# Shaping a nanobody against a TnsA endonuclease domain

How does a binder grip a surface where acidic side chains, arginines and small hydrophobic patches lie among exposed loops? Polar groups there must trade water for new partners. This is the problem posed by a site on the TnsA endonuclease N-terminal domain-containing protein of Microbacterium sp. SCN 69-37.

Target: MARAVSIRAEVEWVIGGKHDRRDVLDAADVPFESVDVVRTPSSWKYKRNYEGYYWAATTGSHVWFESLYERAALMRLDRDRRVVGLAAQPMWIHWSGGLGKHAPDFFVRYRGGGAAIVDVKPVR

Starting nanobody: QVQLQESGGGLVQAGGSLRLSCAASGSDVSIHNVTWYRQAPGKQREWVATMYARDYPTYASSVEGRFTLSRDNAKNTVYLQMNSLKPEDTAVYYCNLRAGYNSYWGQGTQVTVSS

Computed backbone of the complex, before any changes:
């Protein structure tokens, strides 16, 4: 979808300490489930903010969560046998024109190559 | 302490084959995703293939059909069988194991494909 005034998205990720950034349409071969985490877990603590690491059998590794809703989503994804890849906050998504950036809560890879970005919200 | 050792690189003529090995210690390849990347001189590091813990291999489009992943859990090793090699496959090949926030890399093994 290329238009003279269309909104374009770019993705930024880190592999081995090196940043890379491409148009989202050119990033199909990037294994976002295996790249470095782009956002460091916050050190600021509020006691009712239940952050931590969930050990995911899917990847044999811990996945960061920042709420009990996120932990519940991880448990659900981890039980889904179609899921082969699962990573917290693996990339920045940038919109054209400097409109901002977003790190998704999770990236999910399915058998057969499908993928999804998951943002977990406690309410609508 | 996790360590990865790549081996199996070398010089090969176009159309030939090589098998790369990524041997791990301090971590179990059977429960982690293990990824091969490659980097040619003057180019960015690019993804080649991933062996998922759930025993599912996937490949970059440029190598699909020519490269095959396998895993030997008893040797704690992931293999990349590279067939029908082309000069554009020339690169340093790196193995990566991802465990949470920790990313472990080997030192790389050189593959050179001559025409």
């Amino acid at each position: 979808m290329a238009r003279a005034v269309s909104i374009r998205a770019e993705v930024e990720w880190v592999i081995g300490g090196k940043h890379d950034r491409r148009d989202v349409l050119d990033a199909a071969d990037v294994p976002f489930e295996s790249v470095d985490v782009v956002r460091t877990p916050s050190s600021w603590k509020y006691k009712r903010n239940y952050e931590g690491y969930y050990w995911a059998a899917t990847t044999g590794s811990h996945v960061w969560f920042e709420s009990l809703y996120e932990r519940a989503a991880l448990m659900r994804l981890d039980r889904d046998r179609r899921v082969v890849g699962l990573a917290a906050q693996p990339m920045w998504i940038h919109w054209s024109g400097g409109l901002g950036k977003h790190a998704p809560d999770f990236f999910v890879r399915y058998r057969g190559g499908g993928a999804a970005i998951v943002d977990v919200k406690p309410v609508r | 302490q996790v360590q990865l050792q790549e081996s199996g690189g070398g010089l090969v003529q176009a159309g030939g084959s090589l098998r790369l090995s990524c041997a791990a210690s301090g971590s179990d390849v059977s429960i982690h995703n293990v990824t091969w990347y490659r980097q040619a001189p003057g180019k960015q590091r690019e993804w080649v293939a991933t062996m998922y813990a759930r025993d599912y291999p996937t490949y970059a489009s440029s190598v699909e059909g020519r490269f095959t992943l396998s895993r030997d859990n008893a040797k704690n090793t992931v293999y990349l069988q590279m067939n029908s090699l082309k000069p554009e496959d020339t690169a340093v090949y790196y193995c990566n194991l991802r465990a949470g926030y920790n990313s472990y890399w080997g030192q790389g093994t050189q593959v050179t494909v001559s025409s």

All structures and binding outcomes here are computed, not measured. Numbering runs sequentially along each chain rather than by an antibody scheme. Each design changes the incumbent, the best nanobody so far.

## 1. Arg54 to Asn

Arg54, in CDR2, forms a salt bridge with target Asp78 and hydrogen-bonds to target Thr58 and the backbone of Asp78, Asp80 and Val83. Would Asn mature affinity?

No, predicted affinity erodes sharply, and no reliable pose emerges. Asn is probably too short to reach those partners.

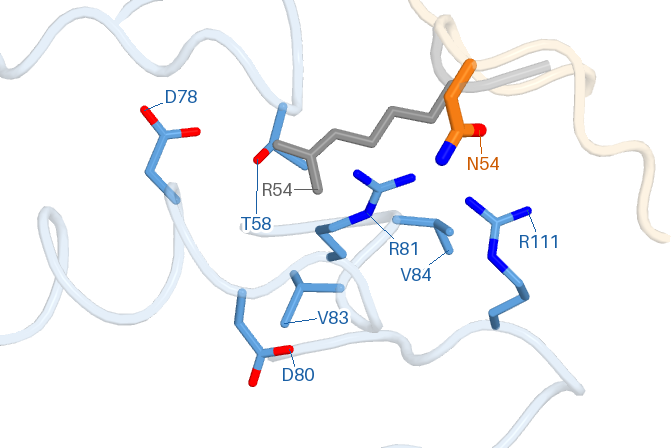
Arg54 (gray) to Asn (orange), with target residues in blue, including Thr58, Asp78, Asp80 and Val83. Only one of the repeated predictions is pictured each time, with dashes for its possible hydrogen bonds; a bond that most other predictions lack is treated as absent in the text.

## 2. Ile31 to Glu

Ile31, in CDR1, shares a backbone hydrogen bond with target Gly60. Is Glu affinity-enhancing, reducing or neutral?

Neutral, by prediction. The bond persists, presumably because it needs no particular side chain.

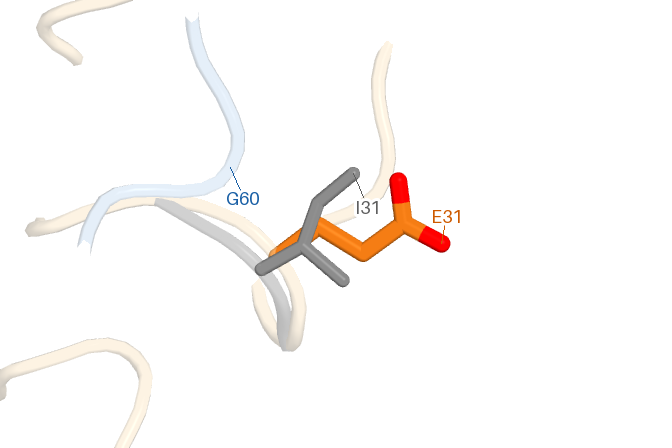
Ile31 to Glu, beside target Gly60.

## 3. Arg54 to Met

How does the nanobody fare with Met replacing Arg54, which links target Thr58 to the Asp78 region?

It fares worse in the model, with no dependable placement. Met has length, but likely misses arginine's charge and hydrogen-bond donors.

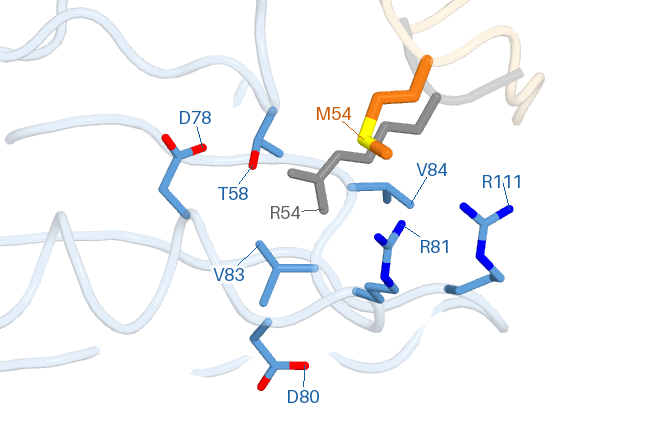
Arg54 to Met, near target Thr58, Asp78 and Asp80.

## 4. Tyr101 to Arg

Tyr101, in CDR3, rests against target Val37, Pro41, Tyr53 and Trp64. Which way does binding move with Arg?

Predicted binding stays flat. Arg keeps only the Tyr53 contact, and binder His32 stops leaning on target Gly60. Tyrosine's broader packing may contribute little.

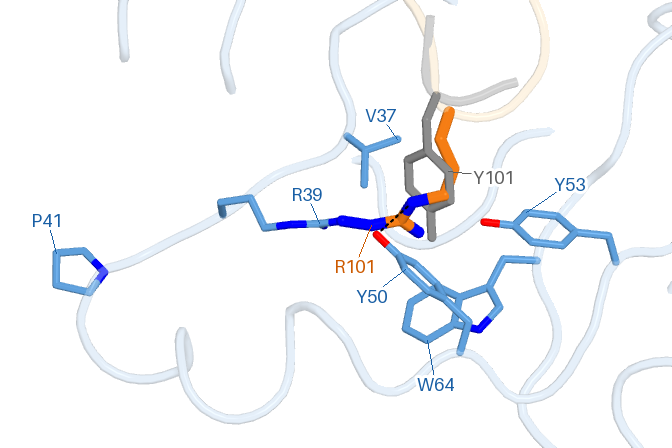
Tyr101 to Arg, among target Val37, Pro41, Tyr53 and Trp64.

## 5. Ile31 to Leu

Ile31 meets target Gly60 through its backbone. Is binding tighter or looser with Leu?

Neither, as computed. The bond survives, though binder His32 loses its packing against that glycine. Side-chain identity again seems unimportant.

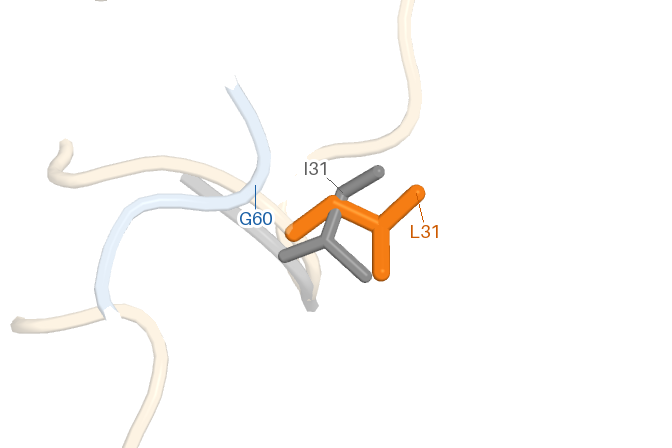
Ile31 to Leu, beside target Gly60.

## 6. Ala53 to Thr

Ala53, in CDR2, only grazes target Thr58. Would Thr count as affinity-maturing?

No, modelled affinity erodes and the pose is uncertain. A branched side chain may crowd the target loop, though no contacts confirm this.

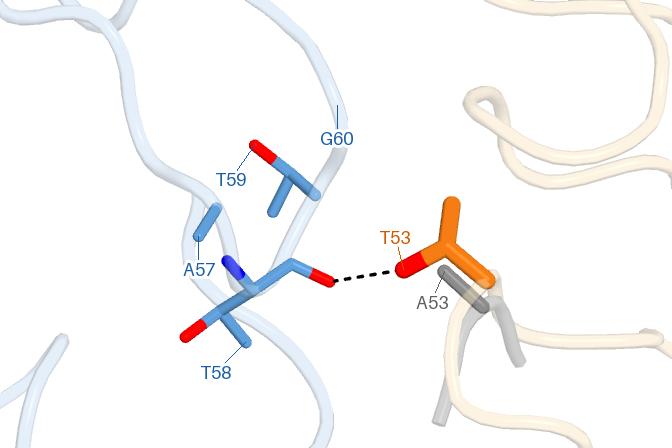
Ala53 to Thr, by target Ala57 through Gly60.

## 7. Arg54 to Leu

Arg54 engages target Thr58, Asp78 and nearby backbone. Does Leu enhance affinity, reduce it or leave it alone?

It reduces predicted affinity, leaving no convincing pose. As with Met, hydrophobic bulk seems a poor substitute for a polar network.

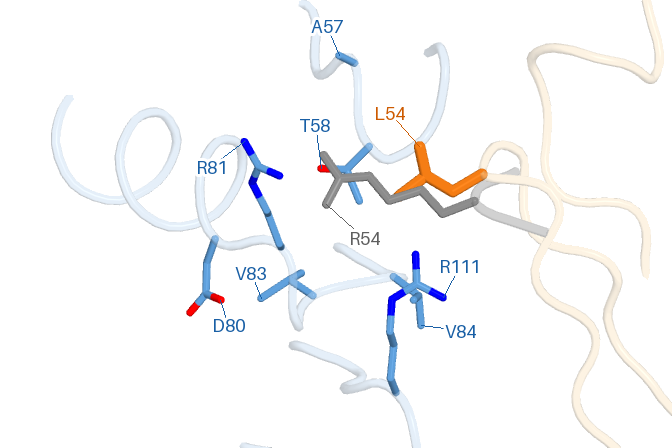
Arg54 to Leu, near target Thr58, Asp80 and Val83.

## 8. Arg98 to Lys

Arg98, in CDR3, hydrogen-bonds to the backbone of target Val35 and lies against Asp36. How does Lys compare?

It fares better in the prediction and becomes the incumbent. Lys keeps the bond and now rests on target Ser34, so its compact tip may suit this loop better.

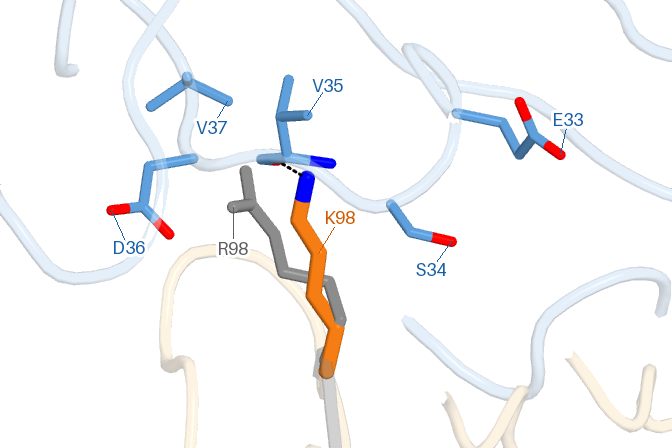
Arg98 to Lys, along target Ser34, Val35 and Asp36.

## 9. Tyr101 to Phe

In the incumbent, Tyr101 touches target Val37, Pro41 and Trp64. Where does binding go with Phe?

Steeply upward in the model, and Phe is carried forward. The ring now lies against target Tyr53 and His62. Binder Asn33, Lys98 and Gly100 gain hydrogen bonds to the target backbone at Val84, Ser34 and Gly60 respectively, while binder Arg54 loses its salt bridge. Shedding the hydroxyl may let the ring, and CDR3 with it, settle more snugly.

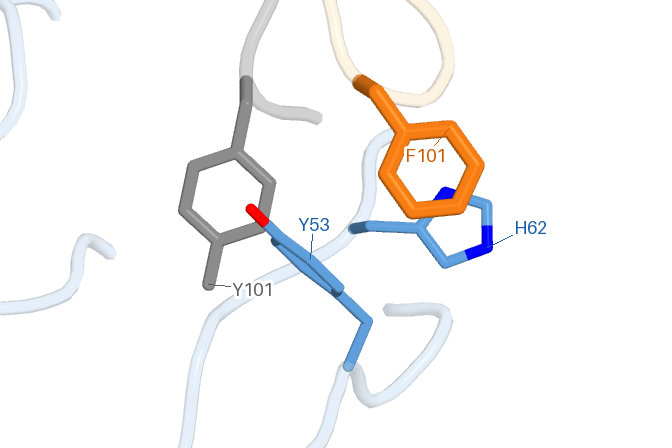
Tyr101 to Phe, with the old binder overlaid on the new pose, by target Tyr53 and His62.

## 10. Asn33 to Asp

Asn33, in CDR1, hydrogen-bonds to the backbone of target Val84. Tighter or looser with Asp?

Much looser, by prediction. Asp sits against target Thr59 without that bond, and binder Lys98 loses its bond to target Ser34. A backbone carbonyl probably needs the donor that Asn supplies and Asp lacks.

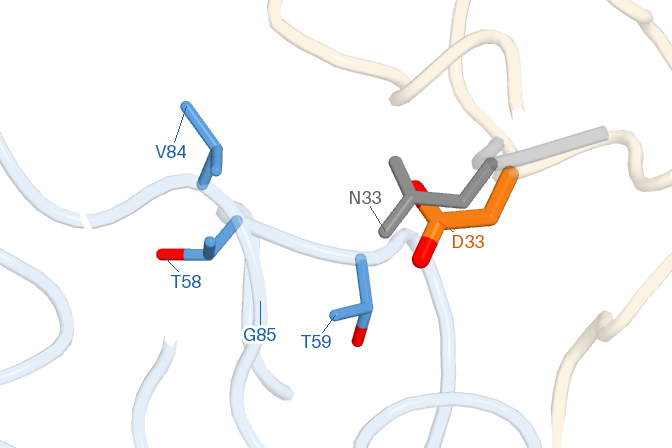
Asn33 to Asp, near target Thr59 and Val84.

## 11. Tyr52 to Ala and Phe101 to Ala

Tyr52, in CDR2, hydrogen-bonds to target Glu33 and presses against it and Val84. Phe101 meets target Tyr53 and His62. Would alanines mature affinity?

No, computed affinity falls steeply, with no trustworthy pose. Losing both rings likely strips away packing, but their shares cannot be separated.

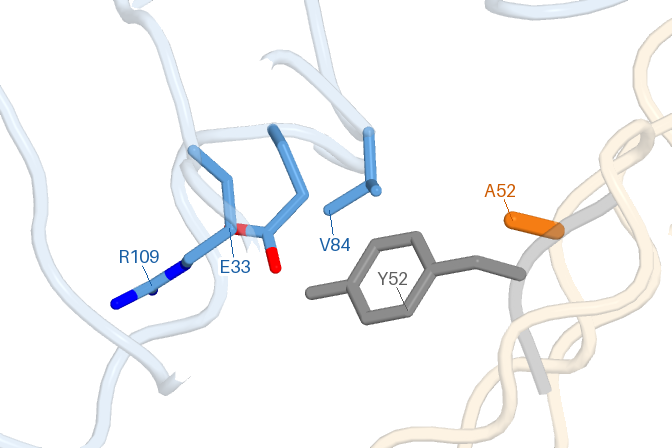
Tyr52 to Ala, near target Glu33, Val84 and Arg109.

## 12. Tyr52 to Met and Arg54 to Tyr

Tyr52 contacts target Glu33 and Val84, while Arg54 now touches target Thr58 and bonds with Arg81 and Arg111. How would this pair be classed?

Strongly affinity-reducing, as predicted. The nanobody finds no clear placement, perhaps because neighboring CDR2 anchors are disturbed together.

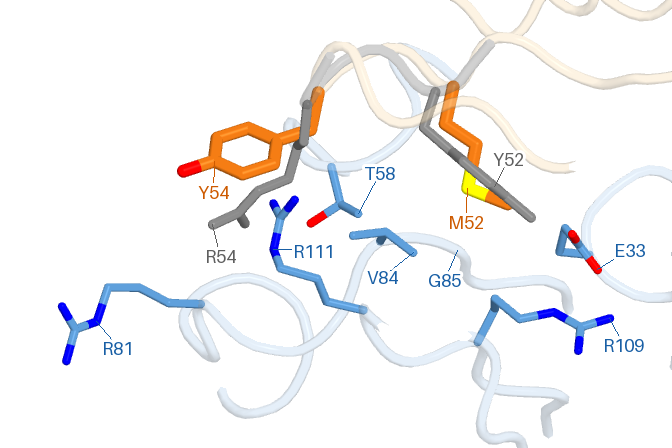
Tyr52 to Met and Arg54 to Tyr, near target Glu33, Thr58, Arg81 and Val84.

## 13. Arg54 to Tyr and Phe101 to Ile

Arg54 contacts target Thr58, Arg81 and Arg111, and Phe101 contacts target Tyr53 and His62. How does this design fare?

Far worse, in the model. Tyr bonds to the backbone of target Ala57, and Ile meets target Val37, Pro41 and Tyr53. Binder His32, Asn33 and Ser61 each lose a hydrogen bond, though Asn33 finds target Ser34. The interface seems to shift, and neither change alone can be blamed.

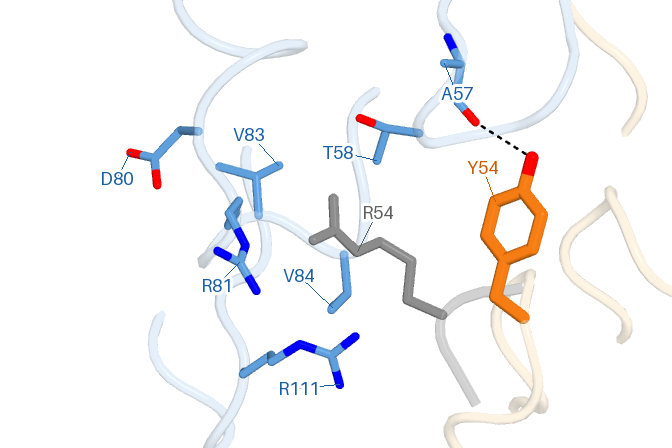
Arg54 to Tyr, near target Ala57, Thr58 and Arg81.

## 14. Tyr52 to Met

Tyr52 bonds to target Glu33 and rests on it and Val84. Which direction does binding take with Met alone?

Downward, by prediction. Met keeps the packing but not the bond, and binder Ile31 and Asn33 lose their holds on the target backbone. Binder Arg54 regains its salt bridge and Ala53 meets target Thr59, without making up the loss. Tyrosine's hydroxyl and rigid ring may help position the nanobody.

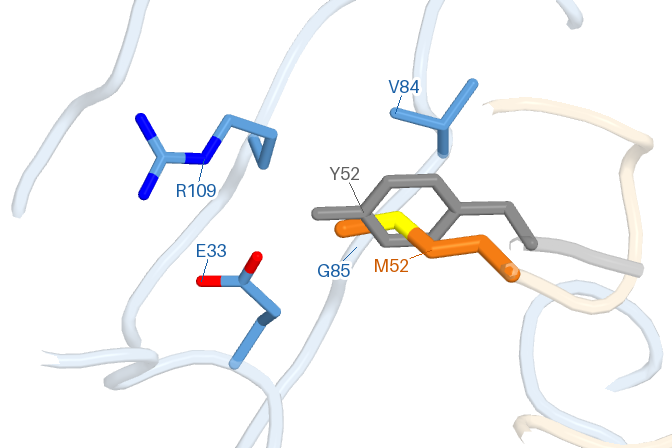
Tyr52 to Met, near target Glu33 and Val84.

## 15. Ile31 to Lys and Thr35 to Val

In CDR1, Ile31 pairs with the backbone of target Gly60, and Thr35 hydrogen-bonds to target Ser34. Tighter or looser after both changes?

Tighter, as modelled, and both join the incumbent. Lys keeps the backbone bond, while Val only skims Ser34. Binder Gln44 and Lys98 lose packing against target Asp20 and Ser34. These contacts do not explain the gain, and neither change is tested alone.

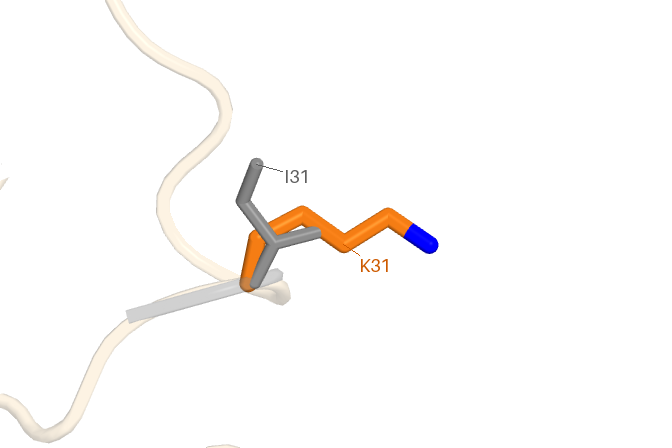
Ile31 to Lys, with no target residue close enough to draw.

## 16. Asn33 to Val and Gly100 to Arg

Asn33 bonds to the backbone of target Val84, and Gly100, in CDR3, pairs backbone to backbone with target Gly60 and His62. Do these changes mature affinity?

No, predicted affinity erodes badly. Arg keeps the pairing and adds contact with His62, but Val merely touches target Thr59, and binder Lys31, His32 and Arg54 each lose a hydrogen bond. Losing the Asn33 donor is a plausible cause, though Arg may contribute.

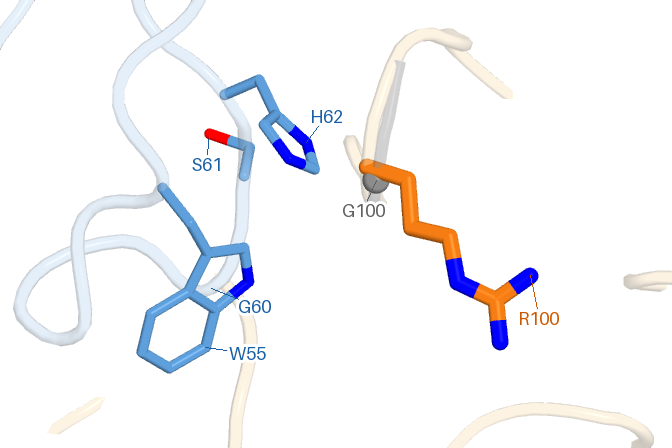
Gly100 to Arg, near target Trp55, Gly60, Ser61 and His62.

## 17. Ala99 to Trp

Ala99, in CDR3, scarcely reaches target Gly60 and Ser61. Is Trp enhancing, reducing or neutral?

Neutral for computed affinity. Trp makes equally faint contact, and binder His32 loses its bond to target Thr59. The added bulk probably lies outside the interface.

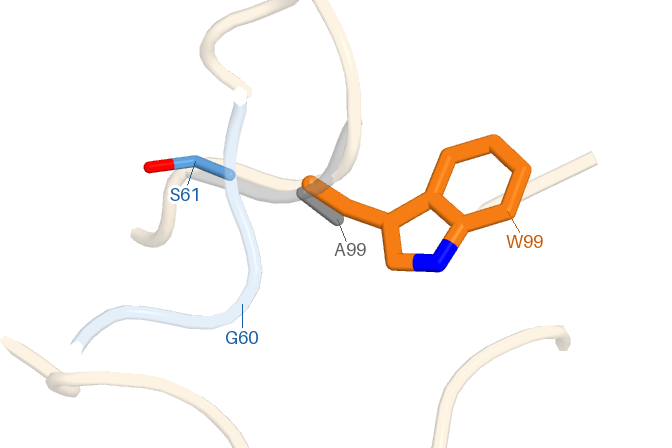
Ala99 to Trp, near target Gly60 and Ser61.

## 18. Tyr56 to Phe and Lys98 to Pro

Tyr56, in CDR2, lies against target Arg111 and Gly112 and bonds to the backbone of Gly112 and Gly113. Lys98 bonds to the target backbone at Ser34 and Val35. How does the pair fare?

About equally, by prediction, so the incumbent stays. Phe makes no lasting contact, Pro rests on Ser34, and binder Arg54 and Gly100 lose some hydrogen bonds. New contacts from binder Asn33 to target Thr59, and binder Asp55 to target Val84, may compensate.

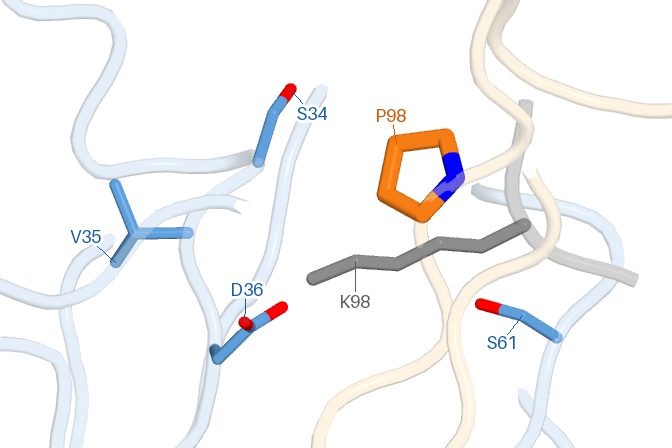
Lys98 to Pro, near target Ser34, Val35 and Asp36.

## 19. Asp55 to Trp

Asp55, in CDR2, just brushes target Arg111. Which way does Trp move binding?

Nowhere, in the model. Trp spreads over target Val84, Arg111 and Gly112, but binder Lys31 and Arg54 lose bonds to the target backbone, possibly cancelling the benefit.

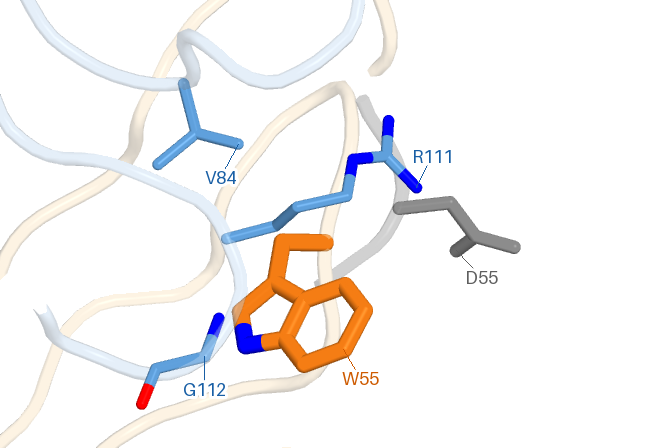
Asp55 to Trp, near target Val84, Arg111 and Gly112.

## What does this target want from a binder?

The best overall is design 15, predicted to bind far better than the start. It carries Ile31 to Lys, Thr35 to Val, Arg98 to Lys and Tyr101 to Phe.

Final nanobody: QVQLQESGGGLVQAGGSLRLSCAASGSDVSKHNVVWYRQAPGKQREWVATMYARDYPTYASSVEGRFTLSRDNAKNTVYLQMNSLKPEDTAVYYCNLKAGFNSYWGQGTQVTVSS

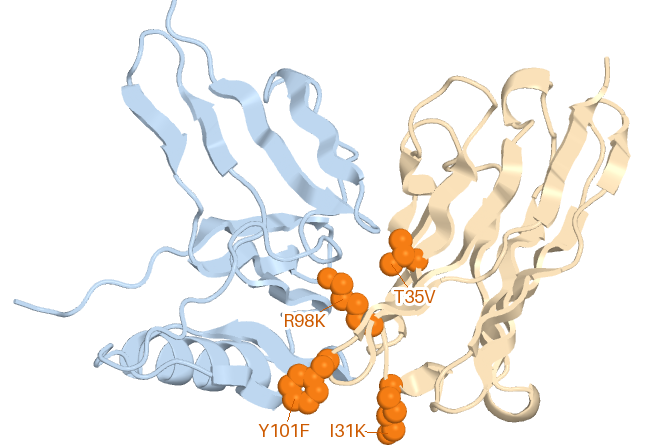
The final complex, with the target pale blue, the binder pale orange and side chains that differ from the start as orange spheres.

The predictions favor hydrogen-bond donors that reach exposed target backbone: binder Arg54 around target Asp78 to Val83, binder Asn33 at target Val84, and binder Lys98 at target Ser34 and Val35. Arginine's reach and donors seem to matter more than its salt bridge, which the best design lacks.

They also favor rings matched to their surroundings: binder Tyr52 with a hydroxyl for target Glu33, and binder Phe101 without one, against target Tyr53 and His62. The nanobody's framework Tyr37, Trp47 and Trp105 add packing but go untested, and its Lys31 and Val35 are supported only as a pair.

On the binder, the predictions argue against short or hydrophobic replacements for Arg54, an acid at 33, Met at 52 and Thr at 53. Extra bulk at 55 or 99 brings no expected gain.